The target is the ribonuclease P protein component from Alicyclobacillaceae.

Target sequence: MQSQHRLKDSRDFRRVFRKGKSFASGRLVLYYCDNRVARVRVGFSISRKVGKAVVRNRLKRLLRAIFQRWLDELGDQPLDIVVVCRANAADADFHDLEREVERLLKKAKLLPQEAGDERP

Starting antibody Fv, with each chain numbered sequentially: VH: QVQLVQSGAEVKKPGASVKVSCKASGYDIYFGSVNWMRQAPGQGLEWMGWIAPILGKITYADKFQGRVTFTLDTSISTAYMELSRLRSDDTAVYYCARLNVRIRKKDNLNIWGQGTLVTVSS VL: DVVMTQSPLSLPVTLGQPASISCRSSQSLQLSEDDSQLHWYLQKPGQSPQLLIYEASNRASGVPDRFSGSGSGTDFTLKISRVEAEDVGVYYCMQRLTIYSTFGQGTKLEIK

Folding the sequences together gives this model.
Amino acid sequence: MQSQHRLKDSRDFRRVFRKGKSFASGRLVLYYCDNRVARVRVGFSISRKVGKAVVRNRLKRLLRAIFQRWLDELGDQPLDIVVVCRANAADADFHDLEREVERLLKKAKLLPQEAGDERP
Amino acid sequence: QVQLVQSGAEVKKPGASVKVSCKASGYDIYFGSVNWMRQAPGQGLEWMGWIAPILGKITYADKFQGRVTFTLDTSISTAYMELSRLRSDDTAVYYCARLNVRIRKKDNLNIWGQGTLVTVSS
Amino acid sequence: DVVMTQSPLSLPVTLGQPASISCRSSQSLQLSEDDSQLHWYLQKPGQSPQLLIYEASNRASGVPDRFSGSGSGTDFTLKISRVEAEDVGVYYCMQRLTIYSTFGQGTKLEIK
Repeated sequence: MQSQHRLKDSRDFRRVFRKGKSFASGRLVLYYCDNRVARVRVGFSISRKVGKAVVRNRLKRLLRAIFQRWLDELGDQPLDIVVVCRANAADADFHDLEREVERLLKKAKLLPQEAGDERP
Repeated sequence: QVQLVQSGAEVKKPGASVKVSCKASGYDIYFGSVNWMRQAPGQGLEWMGWIAPILGKITYADKFQGRVTFTLDTSISTAYMELSRLRSDDTAVYYCARLNVRIRKKDNLNIWGQGTLVTVSS
Repeated sequence: DVVMTQSPLSLPVTLGQPASISCRSSQSLQLSEDDSQLHWYLQKPGQSPQLLIYEASNRASGVPDRFSGSGSGTDFTLKISRVEAEDVGVYYCMQRLTIYSTFGQGTKLEIK
């Protein structure tokens, strides 16, 4: 994931948590709000309660790979996203995280719904 | 196929308003950005602003703040640009565009409408 | 606002010869070492603009490899290794560092 699409500054993380909307899944919480750049930025918040550094770095690597797929759809939107891992994310595989990320993005209306899924 | 199709040419008198439409085909405009540019005869491109529909965020270039309004009708996948209090120096071709830069795919999501000539004359 | 300055504004070129266009910004377009927020467009006569180069050096889909982009910070260059008749038009650099975008003045490339 290119550096321009990474949320890095702690002030930006705090802003997203304070003013952003959120949706939760079994393993993840997705926060998002606007930004002042013409691109999506994604950050990951993984506390030490989730696991040791090896586990946290593995989760970051998986989530970066997952979000790389969606950057084309969201690329120039002025959007900051923070994904928080819950403790039960420690054992998640790529497909578990991929399904949950896609579900959260759809719940947040950041991706198109399938026709049958959209009806209230 | 993905494209942006704009409304036809318009002739206006000074002081009037014009509303240019930009219809997205092949995708839902809600999930893309819409940028507006203009180009006066013999002149360069000038960015007017954009709308990011997912966030409901609108940004106007300072020069046009207070005279331009961007709106969106997602039910028909159409964006609108309205420019008020027209002057003769607003005569230009007006473009809508999606200015996405793909990072991983070869598909080009950088697409421009065909342009709409707006002529302002007395 | 970020001011984009192109040179030359008029560029007559002999068919088959190289061409070079400079673009300078009033402030750095780097977010990091490898991500410049500078893009190049070509507007052929009677057509809408089309993307040539994105993020300083990446060719857009379908763009011939005779086009190349380089530069970082505030100084950027578009090069055409061998100009062809179809390359005639006006070349624009454009920045998207923030939610505000700015075009350069344009460089008109002509075959002499």

All structures and binding outcomes described here are computed predictions, not measurements.

## Step 1: Heavy-chain N100

With N to Y at heavy-chain position 100, the predicted grip on the target is no tighter or looser than before. In CDR-H3, N100 rests against target D76. Y100 keeps that contact, reaches target G75 and hydrogen-bonds to the backbone of target L71. Target D76 also gains a salt bridge to heavy-chain R98 but loses contact with heavy-chain W50. The changes may offset one another, and N100 stays.

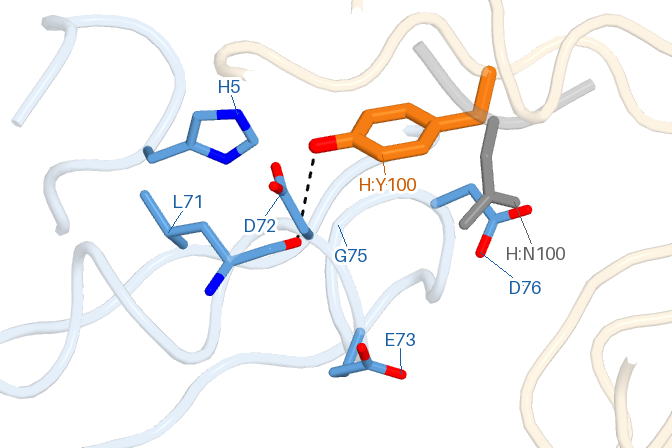
Heavy-chain N (gray) to Y (orange) at position 100, with target residues including L71, G75 and D76 in blue. Only one of the repeated predictions is pictured each time, with dashes for its possible hydrogen bonds; some don't hold up in repeat predictions, and the text doesn't count them.

## Step 2: Heavy-chain G32

Predicted affinity following G to A at heavy-chain position 32 is essentially unchanged. Either residue only grazes target Q77 from CDR-H1, so the added methyl group appears to contribute little. G32 is retained.

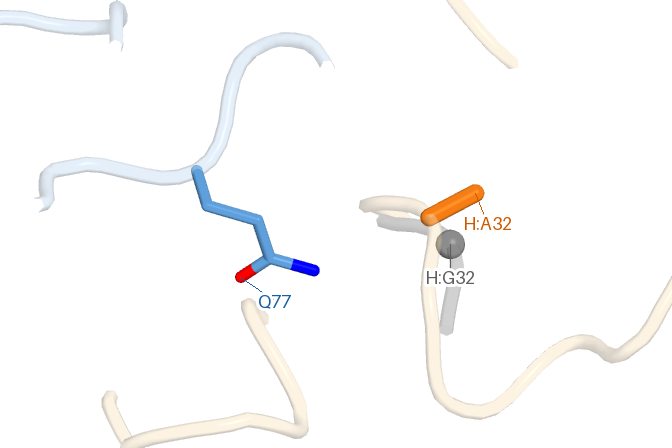
Heavy-chain G to A at position 32, with target Q77.

## Step 3: Heavy-chain I54

For I to P at heavy-chain position 54, modelled binding improves. Both residues lie against target Q77, so the contacts do not explain the gain. Proline restricts the backbone and may hold CDR-H2 in a shape suited to binding. P54 is carried forward.

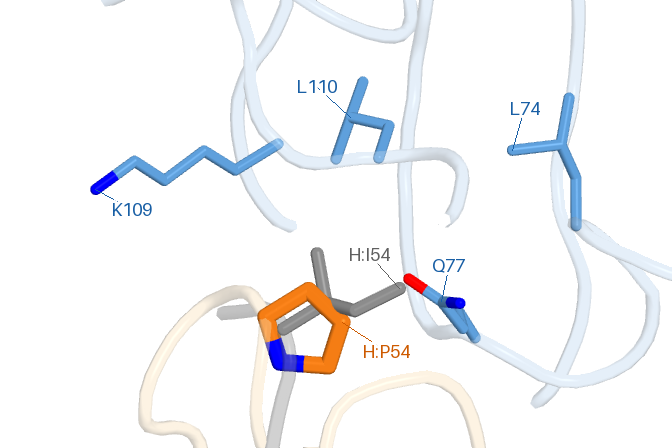
Heavy-chain I to P at position 54, with target Q77, K109 and L110.

## Step 4: Heavy-chain I103

Mutating I to V at heavy-chain position 103 has no appreciable effect on predicted binding. In CDR-H3, I103 only brushes target D72, and the shorter valine makes no lasting contact. There seems to be little to lose here, and I103 stays.

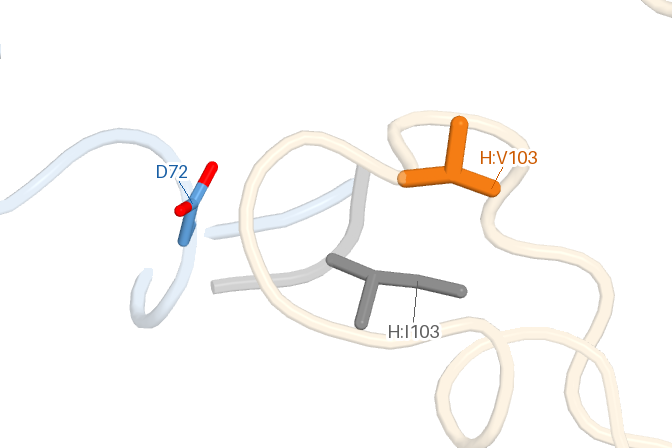
Heavy-chain I to V at position 103, with target D72.

## Step 5: Heavy-chain A52

With A to K at heavy-chain position 52, the predicted grip is far looser than that of the best design so far. A52 in CDR-H2 sits against target P78. The lysine variant cannot be placed reliably on the target, so its contacts are unknown. A charged side chain may be costly to bury beside the nonpolar proline ring. The mutation is dropped.

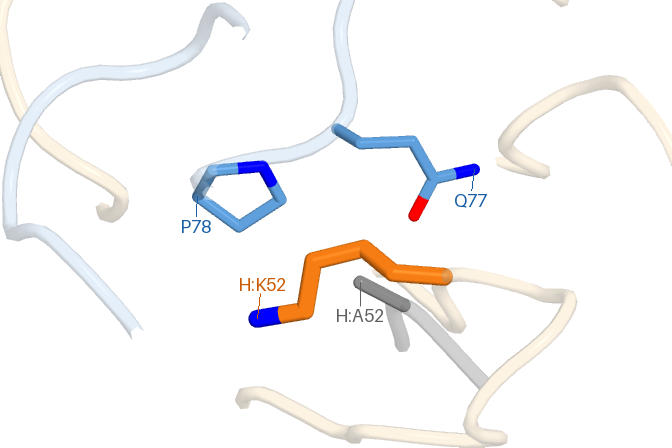
Heavy-chain A to K at position 52, with target Q77 and P78.

## Step 6: Heavy-chain R104

Computed affinity following R to K at heavy-chain position 104 turns out about the same. R104 in CDR-H3 lies against target D72 and forms a salt bridge with it, whereas lysine keeps the charge but scarcely reaches that residue. The bridge therefore seems to add little. R104 remains.

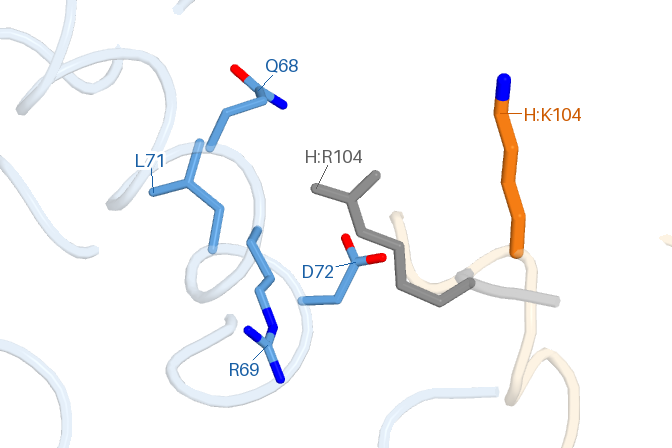
Heavy-chain R to K at position 104, with target Q68, R69, L71 and D72.

## Step 7: Heavy-chain P54

For P to Q at heavy-chain position 54, predicted binding worsens. Glutamine replaces the packing against target Q77 with hydrogen bonds to that residue and to the backbone of target K109. Heavy-chain L55 and light-chain I99 also gain contact with target P78. These additions may fail to repay the loss of proline's rigidity, particularly as polar groups must shed water to pair up. P54 is kept.

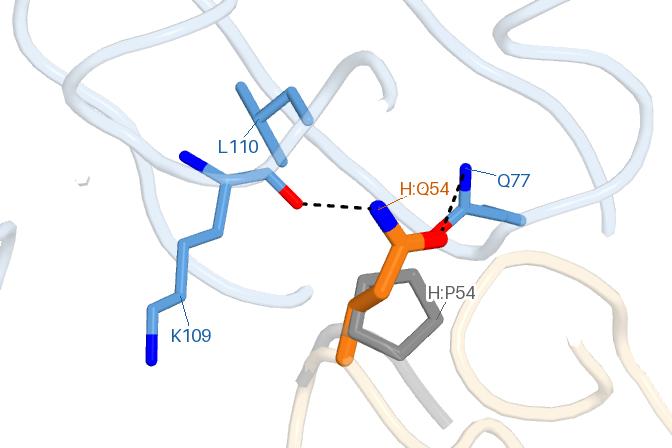
Heavy-chain P to Q at position 54, with target Q77, K109 and L110.

## Step 8: Heavy-chain F31

Mutating F to Y at heavy-chain position 31 leaves modelled binding about level. Either ring in CDR-H1 covers the nonpolar target residues L110, L111 and P112, and the hydroxyl adds no hydrogen bond to the target. Heavy-chain L55 trades target Y32 for P78, and light-chain L31 loses target Q4. The shared aromatic ring is probably what suits this patch, and F31 stays.

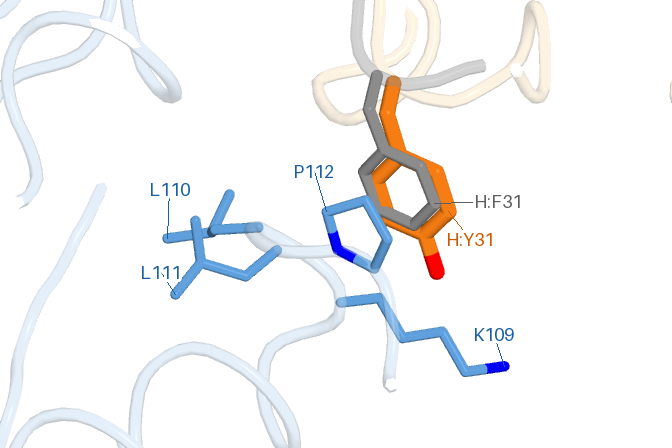
Heavy-chain F to Y at position 31, with target L110, L111 and P112.

## Step 9: Heavy-chain L109

With L to H at heavy-chain position 109, the computed grip is much as before. This CDR-H3 leucine has only a glancing contact with target D72, and histidine has no persistent target partner. The position appears peripheral, and leucine is retained.

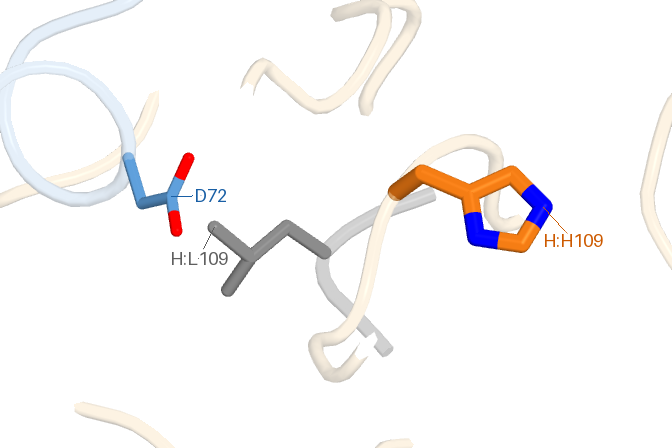
Heavy-chain L to H at position 109, with target D72.

## Step 10: Light-chain Q37

Predicted affinity following Q to A at light-chain position 37 turns out higher. Q37 in CDR-L1 hydrogen-bonds to target Q4 and R39 and leans on the latter, while alanine only skims R39. Heavy-chain L55 also exchanges target Y32 for P78. The contacts do not account for the gain, although a smaller side chain might ease crowding around target R39. Light-chain A37 joins heavy-chain P54 in the best design so far.

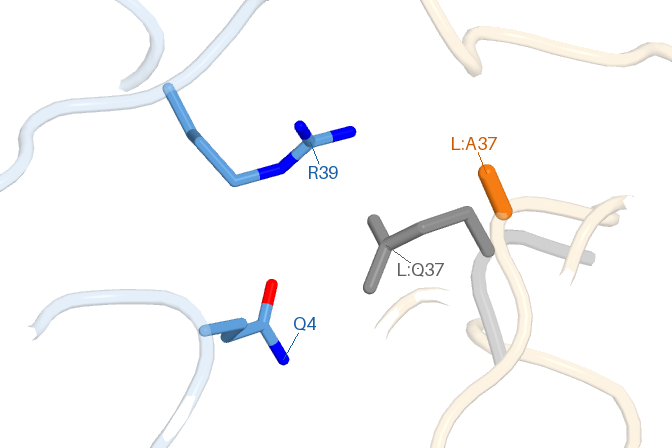
Light-chain Q to A at position 37, with target Q4 and R39.

## Step 11: Heavy-chain A52

For A to Y at heavy-chain position 52, computed binding improves. Alanine meets only target P78, whereas tyrosine spans target Q77 and P78. Aromatic rings often stack well against proline, and this broader, uncharged surface plausibly explains the gain.

Several heavy-chain neighbours adjust. S33 moves its hydrogen bond from target D76 to Q77, F31 reaches target K109, P54 loses contact with target Q77, and L55 returns from target P78 to Y32. Y52 is carried forward.

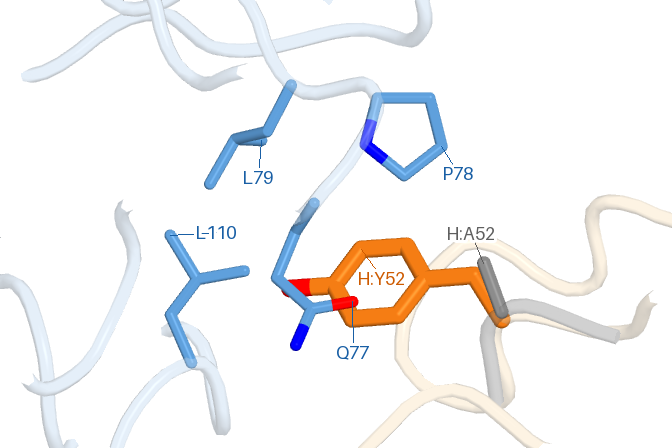
Heavy-chain A to Y at position 52, with target Q77, P78, L79 and L110.

## Step 12: Heavy-chain W50

Mutating W to L at heavy-chain position 50 has little effect on predicted binding. W50 in CDR-H2 touches target A38 and P78, and leucine maintains neither contact. Light-chain I99 gives up target V37 for P78, which may partly compensate. W50 stays.

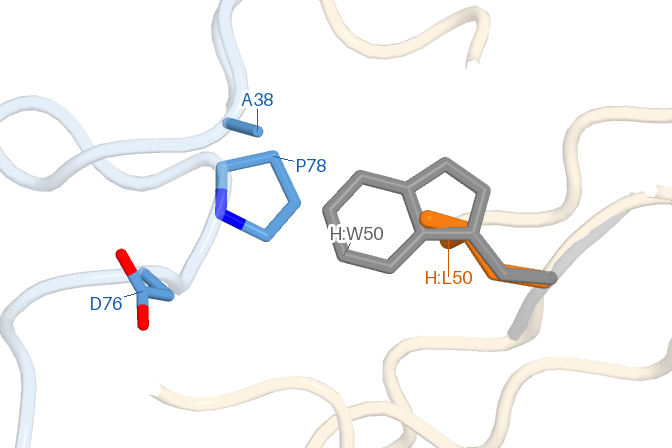
Heavy-chain W to L at position 50, with target A38, D76 and P78.

## Step 13: Heavy-chain Y52

With Y to G at heavy-chain position 52, the modelled grip is far looser than before. Removing the ring abolishes its packing against target Q77 and P78. The hydrogen bond from heavy-chain S33 to target Q77 also disappears, and heavy-chain W50 and K57 lose target A38 and P78, respectively. Glycine probably leaves a gap and makes CDR-H2 more mobile, unsettling its neighbours. Y52 is kept.

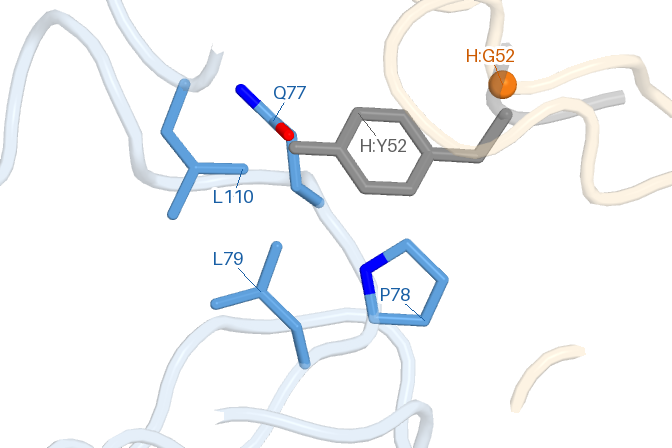
Heavy-chain Y to G at position 52, with target Q77, P78, L79 and L110.

## Step 14: Heavy-chain N100

Expected affinity following N to H at heavy-chain position 100 is about the same. The side chain's contact shifts from target D76 to G75. Heavy-chain K105 takes over the salt bridge to target E73 from heavy-chain R104, and light-chain D35 loses its hydrogen bond to target Q2. With N, Y and H performing alike, the position seems tolerant. N100 remains.

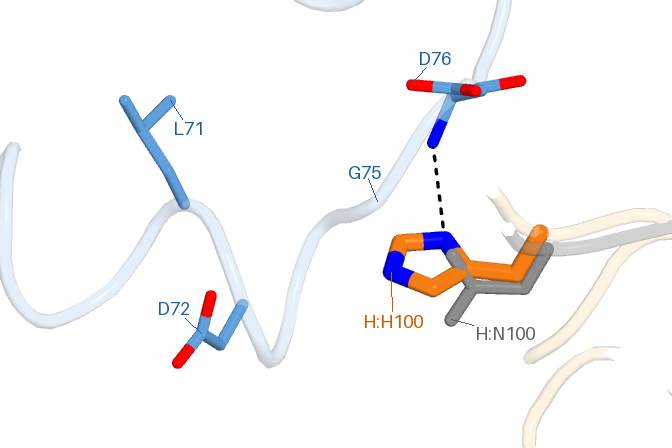
Heavy-chain N to H at position 100, with target L71, G75 and D76.

## Step 15: Heavy-chain R104

For R to E at heavy-chain position 104, predicted binding holds. In the best design so far, R104 lies against target D72 and E73 and forms a salt bridge with E73. Glutamate instead puts a negative charge near target D72, and heavy-chain N100 loses contact with target D76. Tolerance of even a charge reversal suggests that these charges are screened by water. The mutation is not adopted.

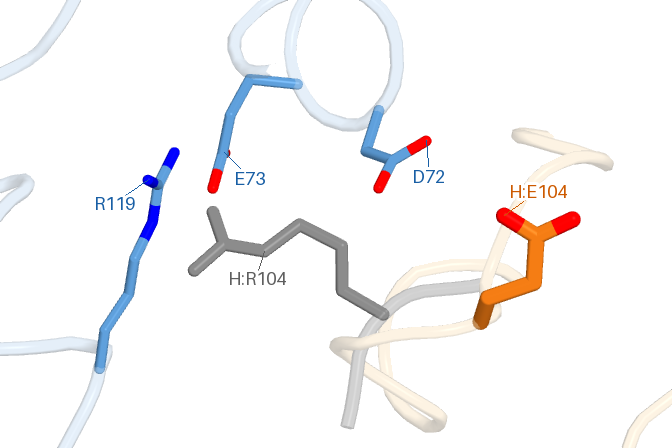
Heavy-chain R to E at position 104, with target D72, E73 and R119.

## Final design and target preferences

The best design overall combines I to P at heavy-chain position 54, A to Y at heavy-chain position 52 and Q to A at light-chain position 37. It is predicted to bind far better than the starting antibody.

Final sequence: VH: QVQLVQSGAEVKKPGASVKVSCKASGYDIYFGSVNWMRQAPGQGLEWMGWIYPPLGKITYADKFQGRVTFTLDTSISTAYMELSRLRSDDTAVYYCARLNVRIRKKDNLNIWGQGTLVTVSS VL: DVVMTQSPLSLPVTLGQPASISCRSSQSLQLSEDDSALHWYLQKPGQSPQLLIYEASNRASGVPDRFSGSGSGTDFTLKISRVEAEDVGVYYCMQRLTIYSTFGQGTKLEIK

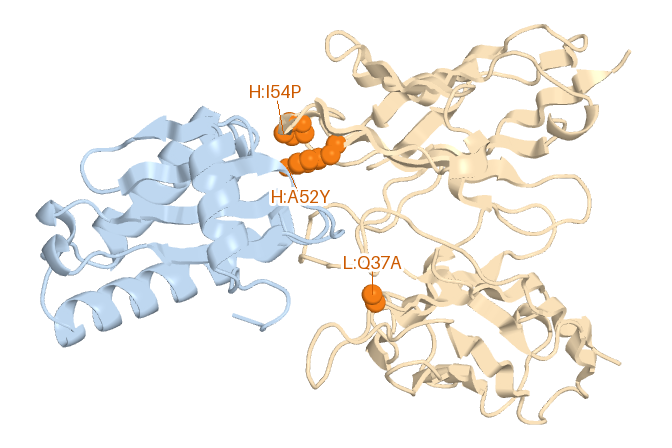
The final complex, with the target in pale blue, the binder in pale orange and the side chains that differ from the start as orange spheres.

The predictions favor an interface centred on the target loop from D76 to P78. Heavy-chain position 52 is the most sensitive site tested: aromatic tyrosine does best, ahead of alanine, while lysine and glycine are strongly disfavored. Proline is preferred at heavy-chain position 54, and a small alanine at light-chain position 37 beside target R39. At both sites, glutamine makes more hydrogen bonds yet gives weaker predicted binding.

Around this centre, the models place an aromatic ring, F or Y, at heavy-chain position 31 over target L110 to P112. Nonpolar heavy-chain L55 covers target Y32 to D34 and L79, and positive heavy-chain K57 pairs with target D34. Light-chain D35 and E55 hydrogen-bond to target Q4, while the CDR-L3 backbone engages target R36 and R39. Apart from position 31, these supporting sites are not varied, so their importance is inferred from contacts alone.

The mutations tried at heavy-chain positions 32, 50, 100, 103, 104 and 109 make little predicted difference. Overall, the predictions favor close, uncharged packing on target Q77 and P78 over extra hydrogen bonds or charge pairing with target D72 and E73.